Biochemist: The target is a DUF2247 family protein from Psychrobacter: MKGIDIPFSFLQQHSVILSAEEISFAIRYELIDLRELANIVDKSLVKYPNNESLLELAVNLLLDSFYIDTDIKPLSLISSDVNIDRNSVSSKWRYIILLWLYENMENSSVDYDRINKVYADFRYPVDMEKLISYMPAHDNTEKLGYDNILHNWRVYLDSYRHLIAS

The starting minibinder is: QEIRERQKRRAEFVLRFLAQQIIQLLKEIVEVLAASRRGGSSDPEPKEQIKQDLDKLDYLVWLTDALKEVKREID

Predicted complex (target, then binder):
Amino acid sequence: MKGIDIPFSFLQQHSVILSAEEISFAIRYELIDLRELANIVDKSLVKYPNNESLLELAVNLLLDSFYIDTDIKPLSLISSDVNIDRNSVSSKWRYIILLWLYENMENSSVDYDRINKVYADFRYPVDMEKLISYMPAHDNTEKLGYDNILHNWRVYLDSYRHLIAS
Amino acid sequence: QEIRERQKRRAEFVLRFLAQQIIQLLKEIVEVLAASRRGGSSDPEPKEQIKQDLDKLDYLVWLTDALKEVKREID
Repeated sequence: MKGIDIPFSFLQQHSVILSAEEISFAIRYELIDLRELANIVDKSLVKYPNNESLLELAVNLLLDSFYIDTDIKPLSLISSDVNIDRNSVSSKWRYIILLWLYENMENSSVDYDRINKVYADFRYPVDMEKLISYMPAHDNTEKLGYDNILHNWRVYLDSYRHLIAS
Repeated sequence: QEIRERQKRRAEFVLRFLAQQIIQLLKEIVEVLAASRRGGSSDPEPKEQIKQDLDKLDYLVWLTDALKEVKREID
């Protein structure tokens, strides 16, 4: 998932609010710019005002910005038990990444290598199989190859929109 | 500078959530104590809950004091 820096403005645009575990996942897999982490945590705190991990992180990000050489590191205060195999967290982030790539296609053309890399990085999730350029068609009405990937991508984004519902 | 003003507003924002959580935790401690007295029980479960709540309270107060100190140094 290297090279996918999803900006805070994009998360705001889609009203995406992250739980503490979803933030930990994003830090672990380098999905966000850590310079925007404070903004992300502040938004999460509105939805989860009693979450100790978010409060600790919010305070430590403030302490770090005021005391440049503070020993407190944000990563040590977030749950470390989140990985690709956590279905709900992983599925939500997979959706966010695919939405980001869809809306930020260069010259309105599909970057099949990036989609295929997401597929591999998330360990070949079944719900992405229709997005994969080298995957056989699943039924007789499905167009082969690249002609249908954009359509199937849009269908995926519509079908799984509930994953970023607040 | 703009960065310091933004961080000052963020500190005030976070301090509100810390205060709310401290108040909520104090209410929970009072409720546990009230329930324990009504039960007339020597049940160790309420004591364990109160100790956990007091440990959380101590930590939240520490965080609050740290953030207030930082905020004061900006002024």

Structural biologist: All structures and binding effects here are inferred by computation, not observed.

Biochemist: The first trial makes R10->H and F17->Y in the binder's first helix. R10 forms a salt bridge with target D42 and touches A38 and L62, while F17 lies against target L45, V46 and P49. What happens?

Structural biologist: The pair is predicted to impair binding, and no reliable pose emerges. Shorter, mostly neutral histidine probably cannot sustain the salt bridge, and tyrosine brings a hydroxyl to a nonpolar patch.

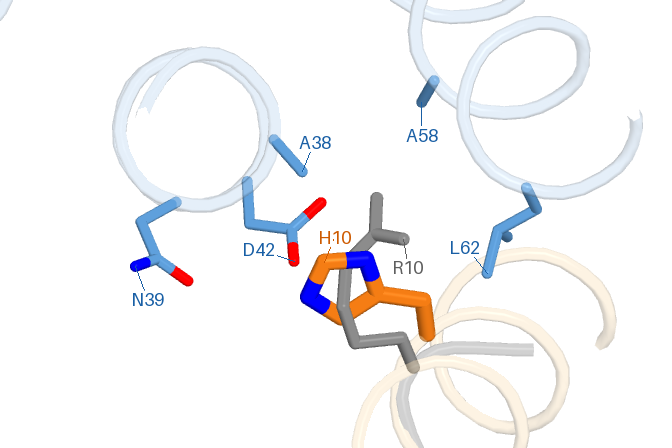
R10->H overlaid on the earlier pose near target D42 and L62, with the old side chain gray, the new one orange and target residues blue. Throughout, dashed lines are the polar contacts of just the one model drawn; the text follows the consensus of the predictions, so the two can differ.

Biochemist: What about Q7->K, K8->E, R10->E and F17->Y? Q7 rests on target F66, which K8 only grazes.

Structural biologist: Predicted affinity is lower, with the placement uncertain. Glutamate at binder position 10 could repel target D42, though the other substitutions may contribute.

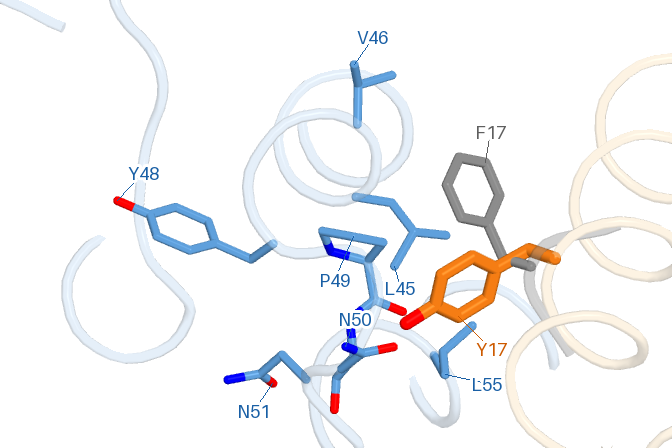
F17->Y overlaid on the earlier pose near target L45, V46 and P49.

Biochemist: And Q7->G with K56->R? K56, in the second helix, contacts target E52.

Structural biologist: This variant is predicted to bind worse and has no dependable pose. Arginine keeps the charge, but glycine may loosen the helix and forfeit the contact with target F66.

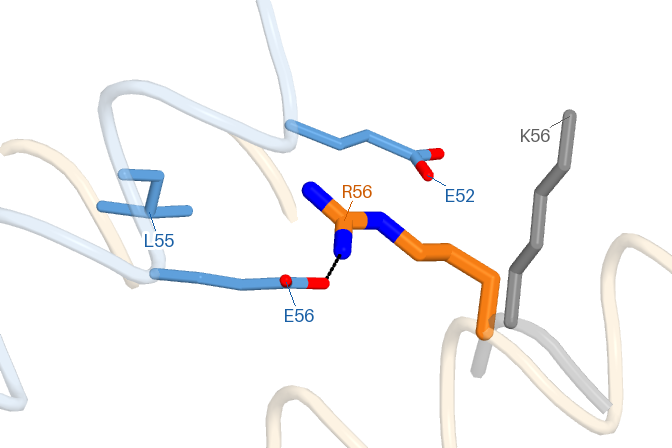
K56->R with target E52, L55 and E56.

Biochemist: Suppose the charges are reversed by K56->E, beside target E52, and E69->R, which skims target Y67?

Structural biologist: The modelled interface deteriorates and its geometry becomes unclear. Repulsion between the new glutamate and target E52 is one plausible cause.

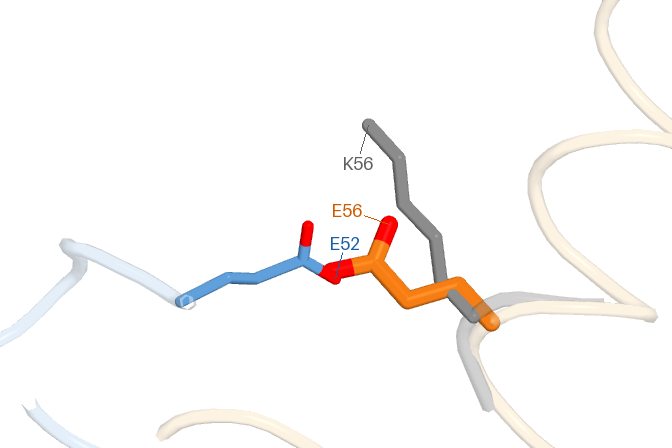
K56->E overlaid on the earlier pose near target E52.

Biochemist: How does R10->E, at the salt bridge, fare with L18->I? L18 sits against target L55.

Structural biologist: The combination is predicted to be damaging, without a convincing pose. Acid would again face acid, and isoleucine's branching near the backbone may fit the helix less well.

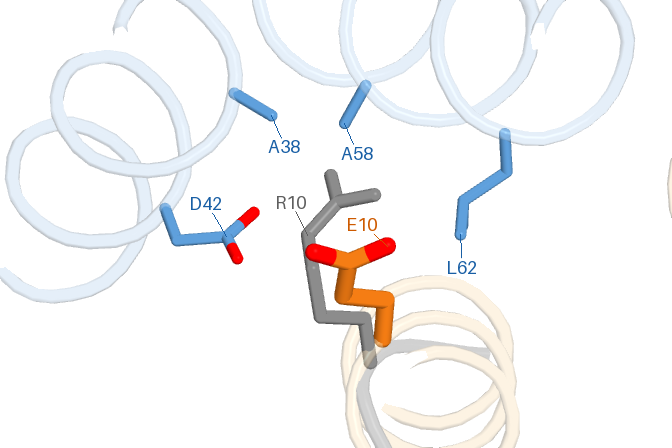
R10->E overlaid on the earlier pose near target A38, D42 and L62.

Biochemist: Next come L18->A and L63->N, whose leucines contact target L55 and V59, respectively.

Structural biologist: Predicted binding weakens, and the binder has no well-defined position. Shrinking one leucine and making the other polar probably leaves this hydrophobic surface poorly covered.

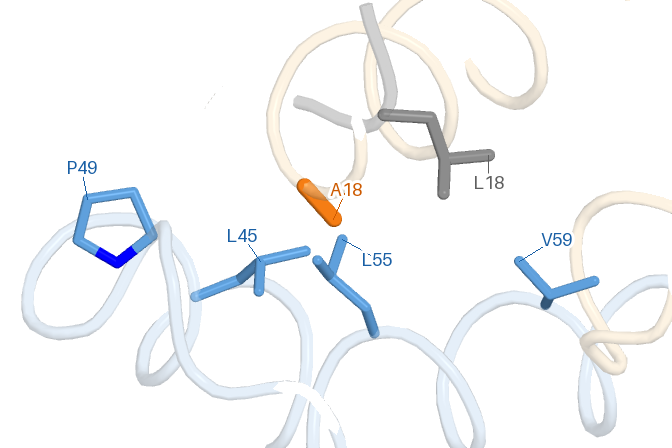
L18->A overlaid on the earlier pose near target L55 and V59.

Biochemist: What of R10->Y, F17->V, K56->L and A66->R? The old residues meet target D42, V46, E52 and L63, respectively.

Structural biologist: They are predicted to impair binding, with no trustworthy pose. Losing the salt bridge and the large phenylalanine ring could both matter, but the effects cannot be separated.

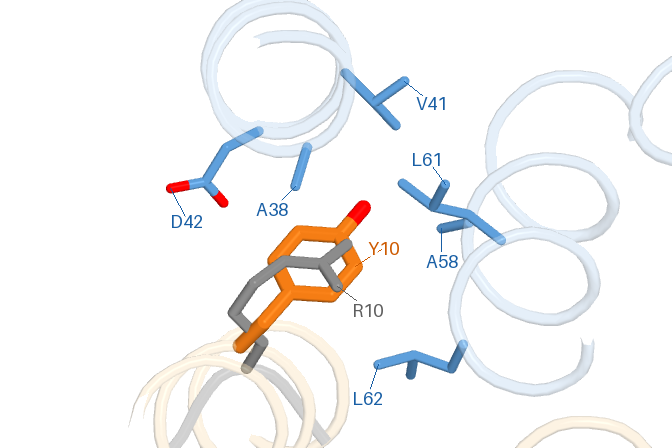
R10->Y with target A38, D42 and L62.

Biochemist: Now take Q7->R, F13->Y, L18->I and Q21->F. Q7 touches target F66, F13 touches D42 and V46, and L18 touches L55. Q21 hydrogen-bonds to the backbone of target N50 and also meets L55.

Structural biologist: Affinity is predicted to be lower, and the pose is unresolved. Phenylalanine cannot make glutamine's hydrogen bond, but nothing singles out that loss as the cause.

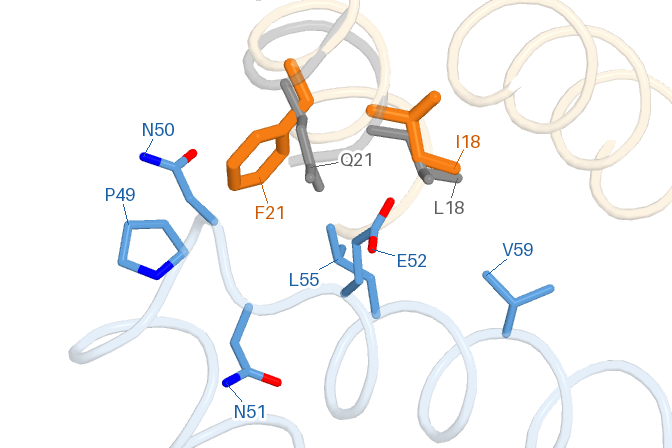
Q21->F and L18->I overlaid on the earlier pose near target N50 and L55.

Biochemist: What about Q21->Y, at that same target loop, with V70->A? V70 nestles against target L63, F66 and Y67.

Structural biologist: The modelled interface improves greatly, and this becomes the working design. Y21 lies against target N50, E52 and L55 without the old hydrogen bond, while A70 retains F66 and Y67. Elsewhere, binder Q7 gains hydrogen bonding to target S65, Y59 reaches E52 and L67 reaches V59, though A66 loses L63. A broad ring at one end and a smaller residue at the other may seat the helices better, but neither is tested alone.

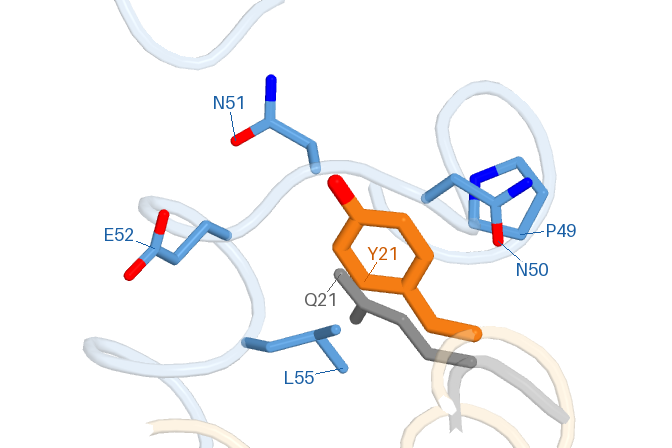
Q21->Y with target N50, E52 and L55.

Biochemist: From there, what do Y21->F, Y59->R, L67->V and K71->R do? Y21 has the contacts just described, and Y59 touches target E52 and hydrogen-bonds to E56. L67 meets target V59 and L62, and K71 brushes F66.

Structural biologist: The variant is predicted to bind far worse, with no credible pose. Arginine might seem suited to those glutamates, but the tyrosines' shape or hydroxyls may matter more than charge.

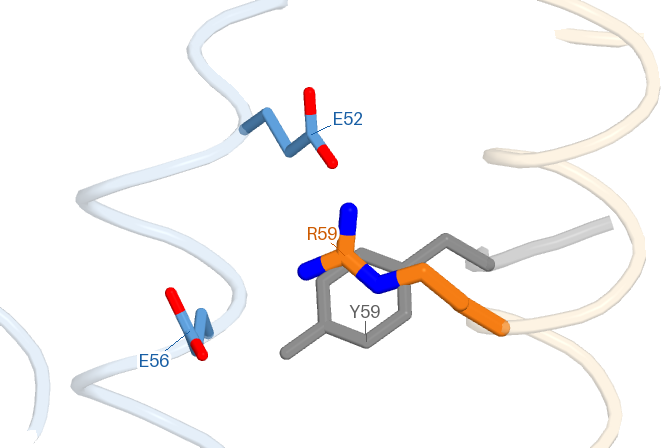
Y59->R overlaid on the earlier pose near target E52 and E56.

Biochemist: And R10->Y, L18->G, L63->Q and A70->R? These residues currently contact target D42, L55, V59 and F66, respectively.

Structural biologist: Predicted affinity is much lower, and no firm placement is found. The salt bridge and both leucines go at once, and arginine may crowd the space alanine occupies.

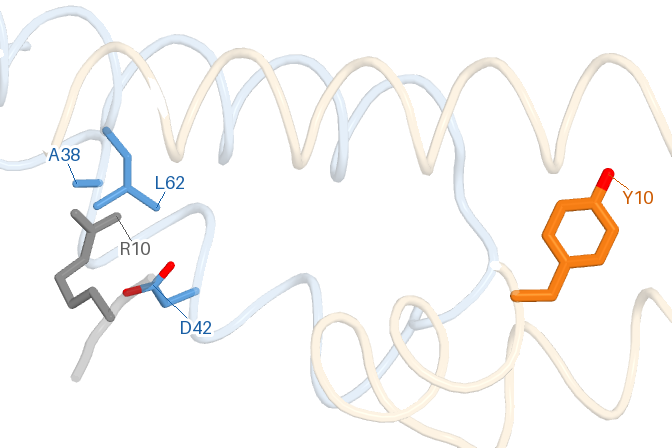
R10->Y overlaid on the earlier pose near target A38, D42 and L62.

Biochemist: Consider Q7->N, K68->Q, E73->K and I74->A. Q7 hydrogen-bonds to target S65 and touches F66, E73 hydrogen-bonds to Y67, and I74 touches F66. K68 has no lasting target contact.

Structural biologist: The set is predicted to be advantageous and is carried into the working design. N7 and A74 touch target F66, K73 rests on Y67, and Q68 stays clear. The hydrogen bonds to S65 and Y67 disappear, so the contacts do not explain the gain. Smaller neighbours may simply suit F66.

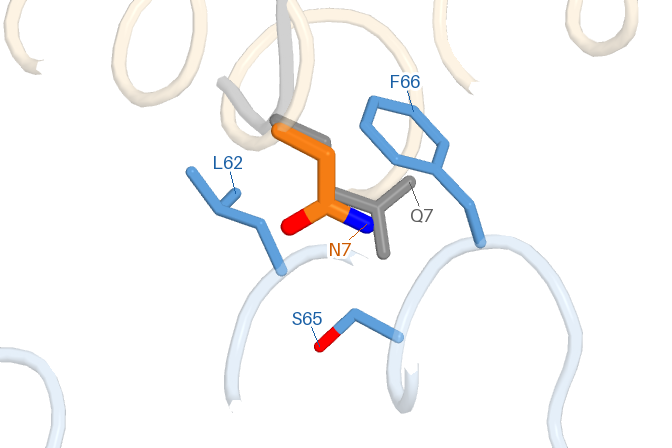
Q7->N with target L62, S65 and F66.

Biochemist: What follows from L60->I and L67->V? L60 grazes target L55, while L67 contacts V59, L62 and F66.

Structural biologist: The pair is predicted to be tolerated, with about the same binding, so the working design stays. I60 skims target E52, and V67 keeps V59 and L62 but loses F66. Binder N7 gains hydrogen bonding to S65 and F13 reaches V46, while R10 loses A38 and Y59 loses E52. These shifts may cancel out.

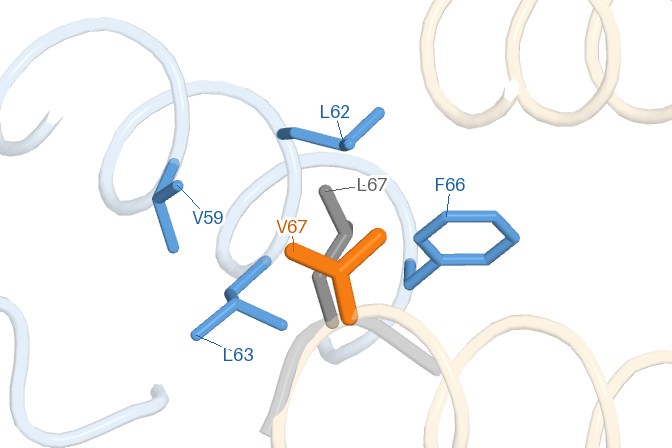
L67->V with target V59, L62 and F66.

Biochemist: How about A11->T, F13->L, L18->F and A70->L? Both alanines touch target F66, F13 touches D42, and L18 touches L55.

Structural biologist: The modelled interface deteriorates sharply, leaving the pose in doubt. Added bulk around target F66 and L55 may push the helices away.

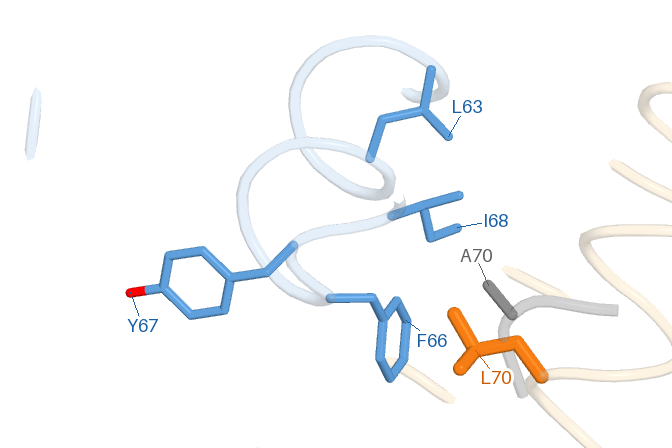
A70->L with target L63, F66 and Y67.

Biochemist: And V14->T, K56->M, L67->V and K73->H? V14 sits on target A58 and L62, and L67 on V59, L62 and F66. K56 now only brushes target E52, and K73 leans on Y67.

Structural biologist: These are predicted to be very damaging, with no reliable pose. Since L67->V is tolerated alongside L60->I, suspicion falls on the others, perhaps threonine's hydroxyl facing a hydrophobic surface.

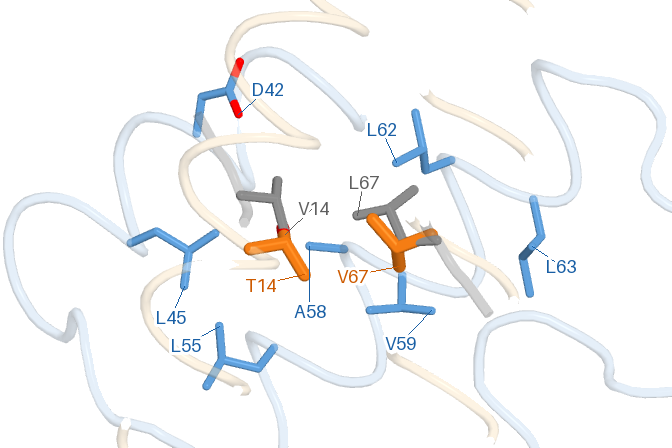
V14->T and L67->V with target A58, V59 and L62.

Biochemist: Which design is best overall?

Structural biologist: The one carrying Q7->N, Q21->Y, K68->Q, V70->A, E73->K and I74->A. It is predicted to bind far better than the start, with a confidently modelled interface: QEIRERNKRRAEFVLRFLAQYIIQLLKEIVEVLAASRRGGSSDPEPKEQIKQDLDKLDYLVWLTDALQEAKRKAD

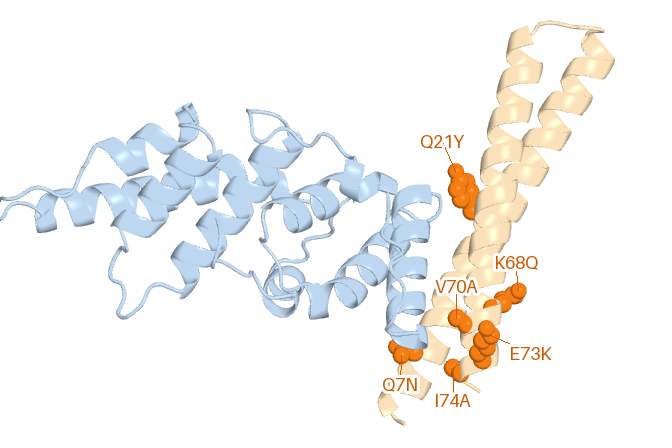
The final complex, with the target pale blue, the binder pale orange and side chains that differ from the start as orange spheres.

Biochemist: What does this target want from a binder?

Structural biologist: The predictions favor a hydrophobic face formed by binder V14, F17, L18, L63 and a leucine or valine at 67, covering target L45, V46, L55, A58, V59 and L62. Around it, they favor R10 paired with target D42, F13 alongside, Y21 against target N50 and L55, and Y59 hydrogen-bonded to target E56. Near target F66 and Y67, they favor alanines at binder positions 11, 70 and 74, accompanied by N7 and K73.

They argue against acids facing target D42 or E52, polar residues or glycine in the hydrophobic face, and bulk at binder position 70. Because every trial combines substitutions, each single-position preference remains an inference.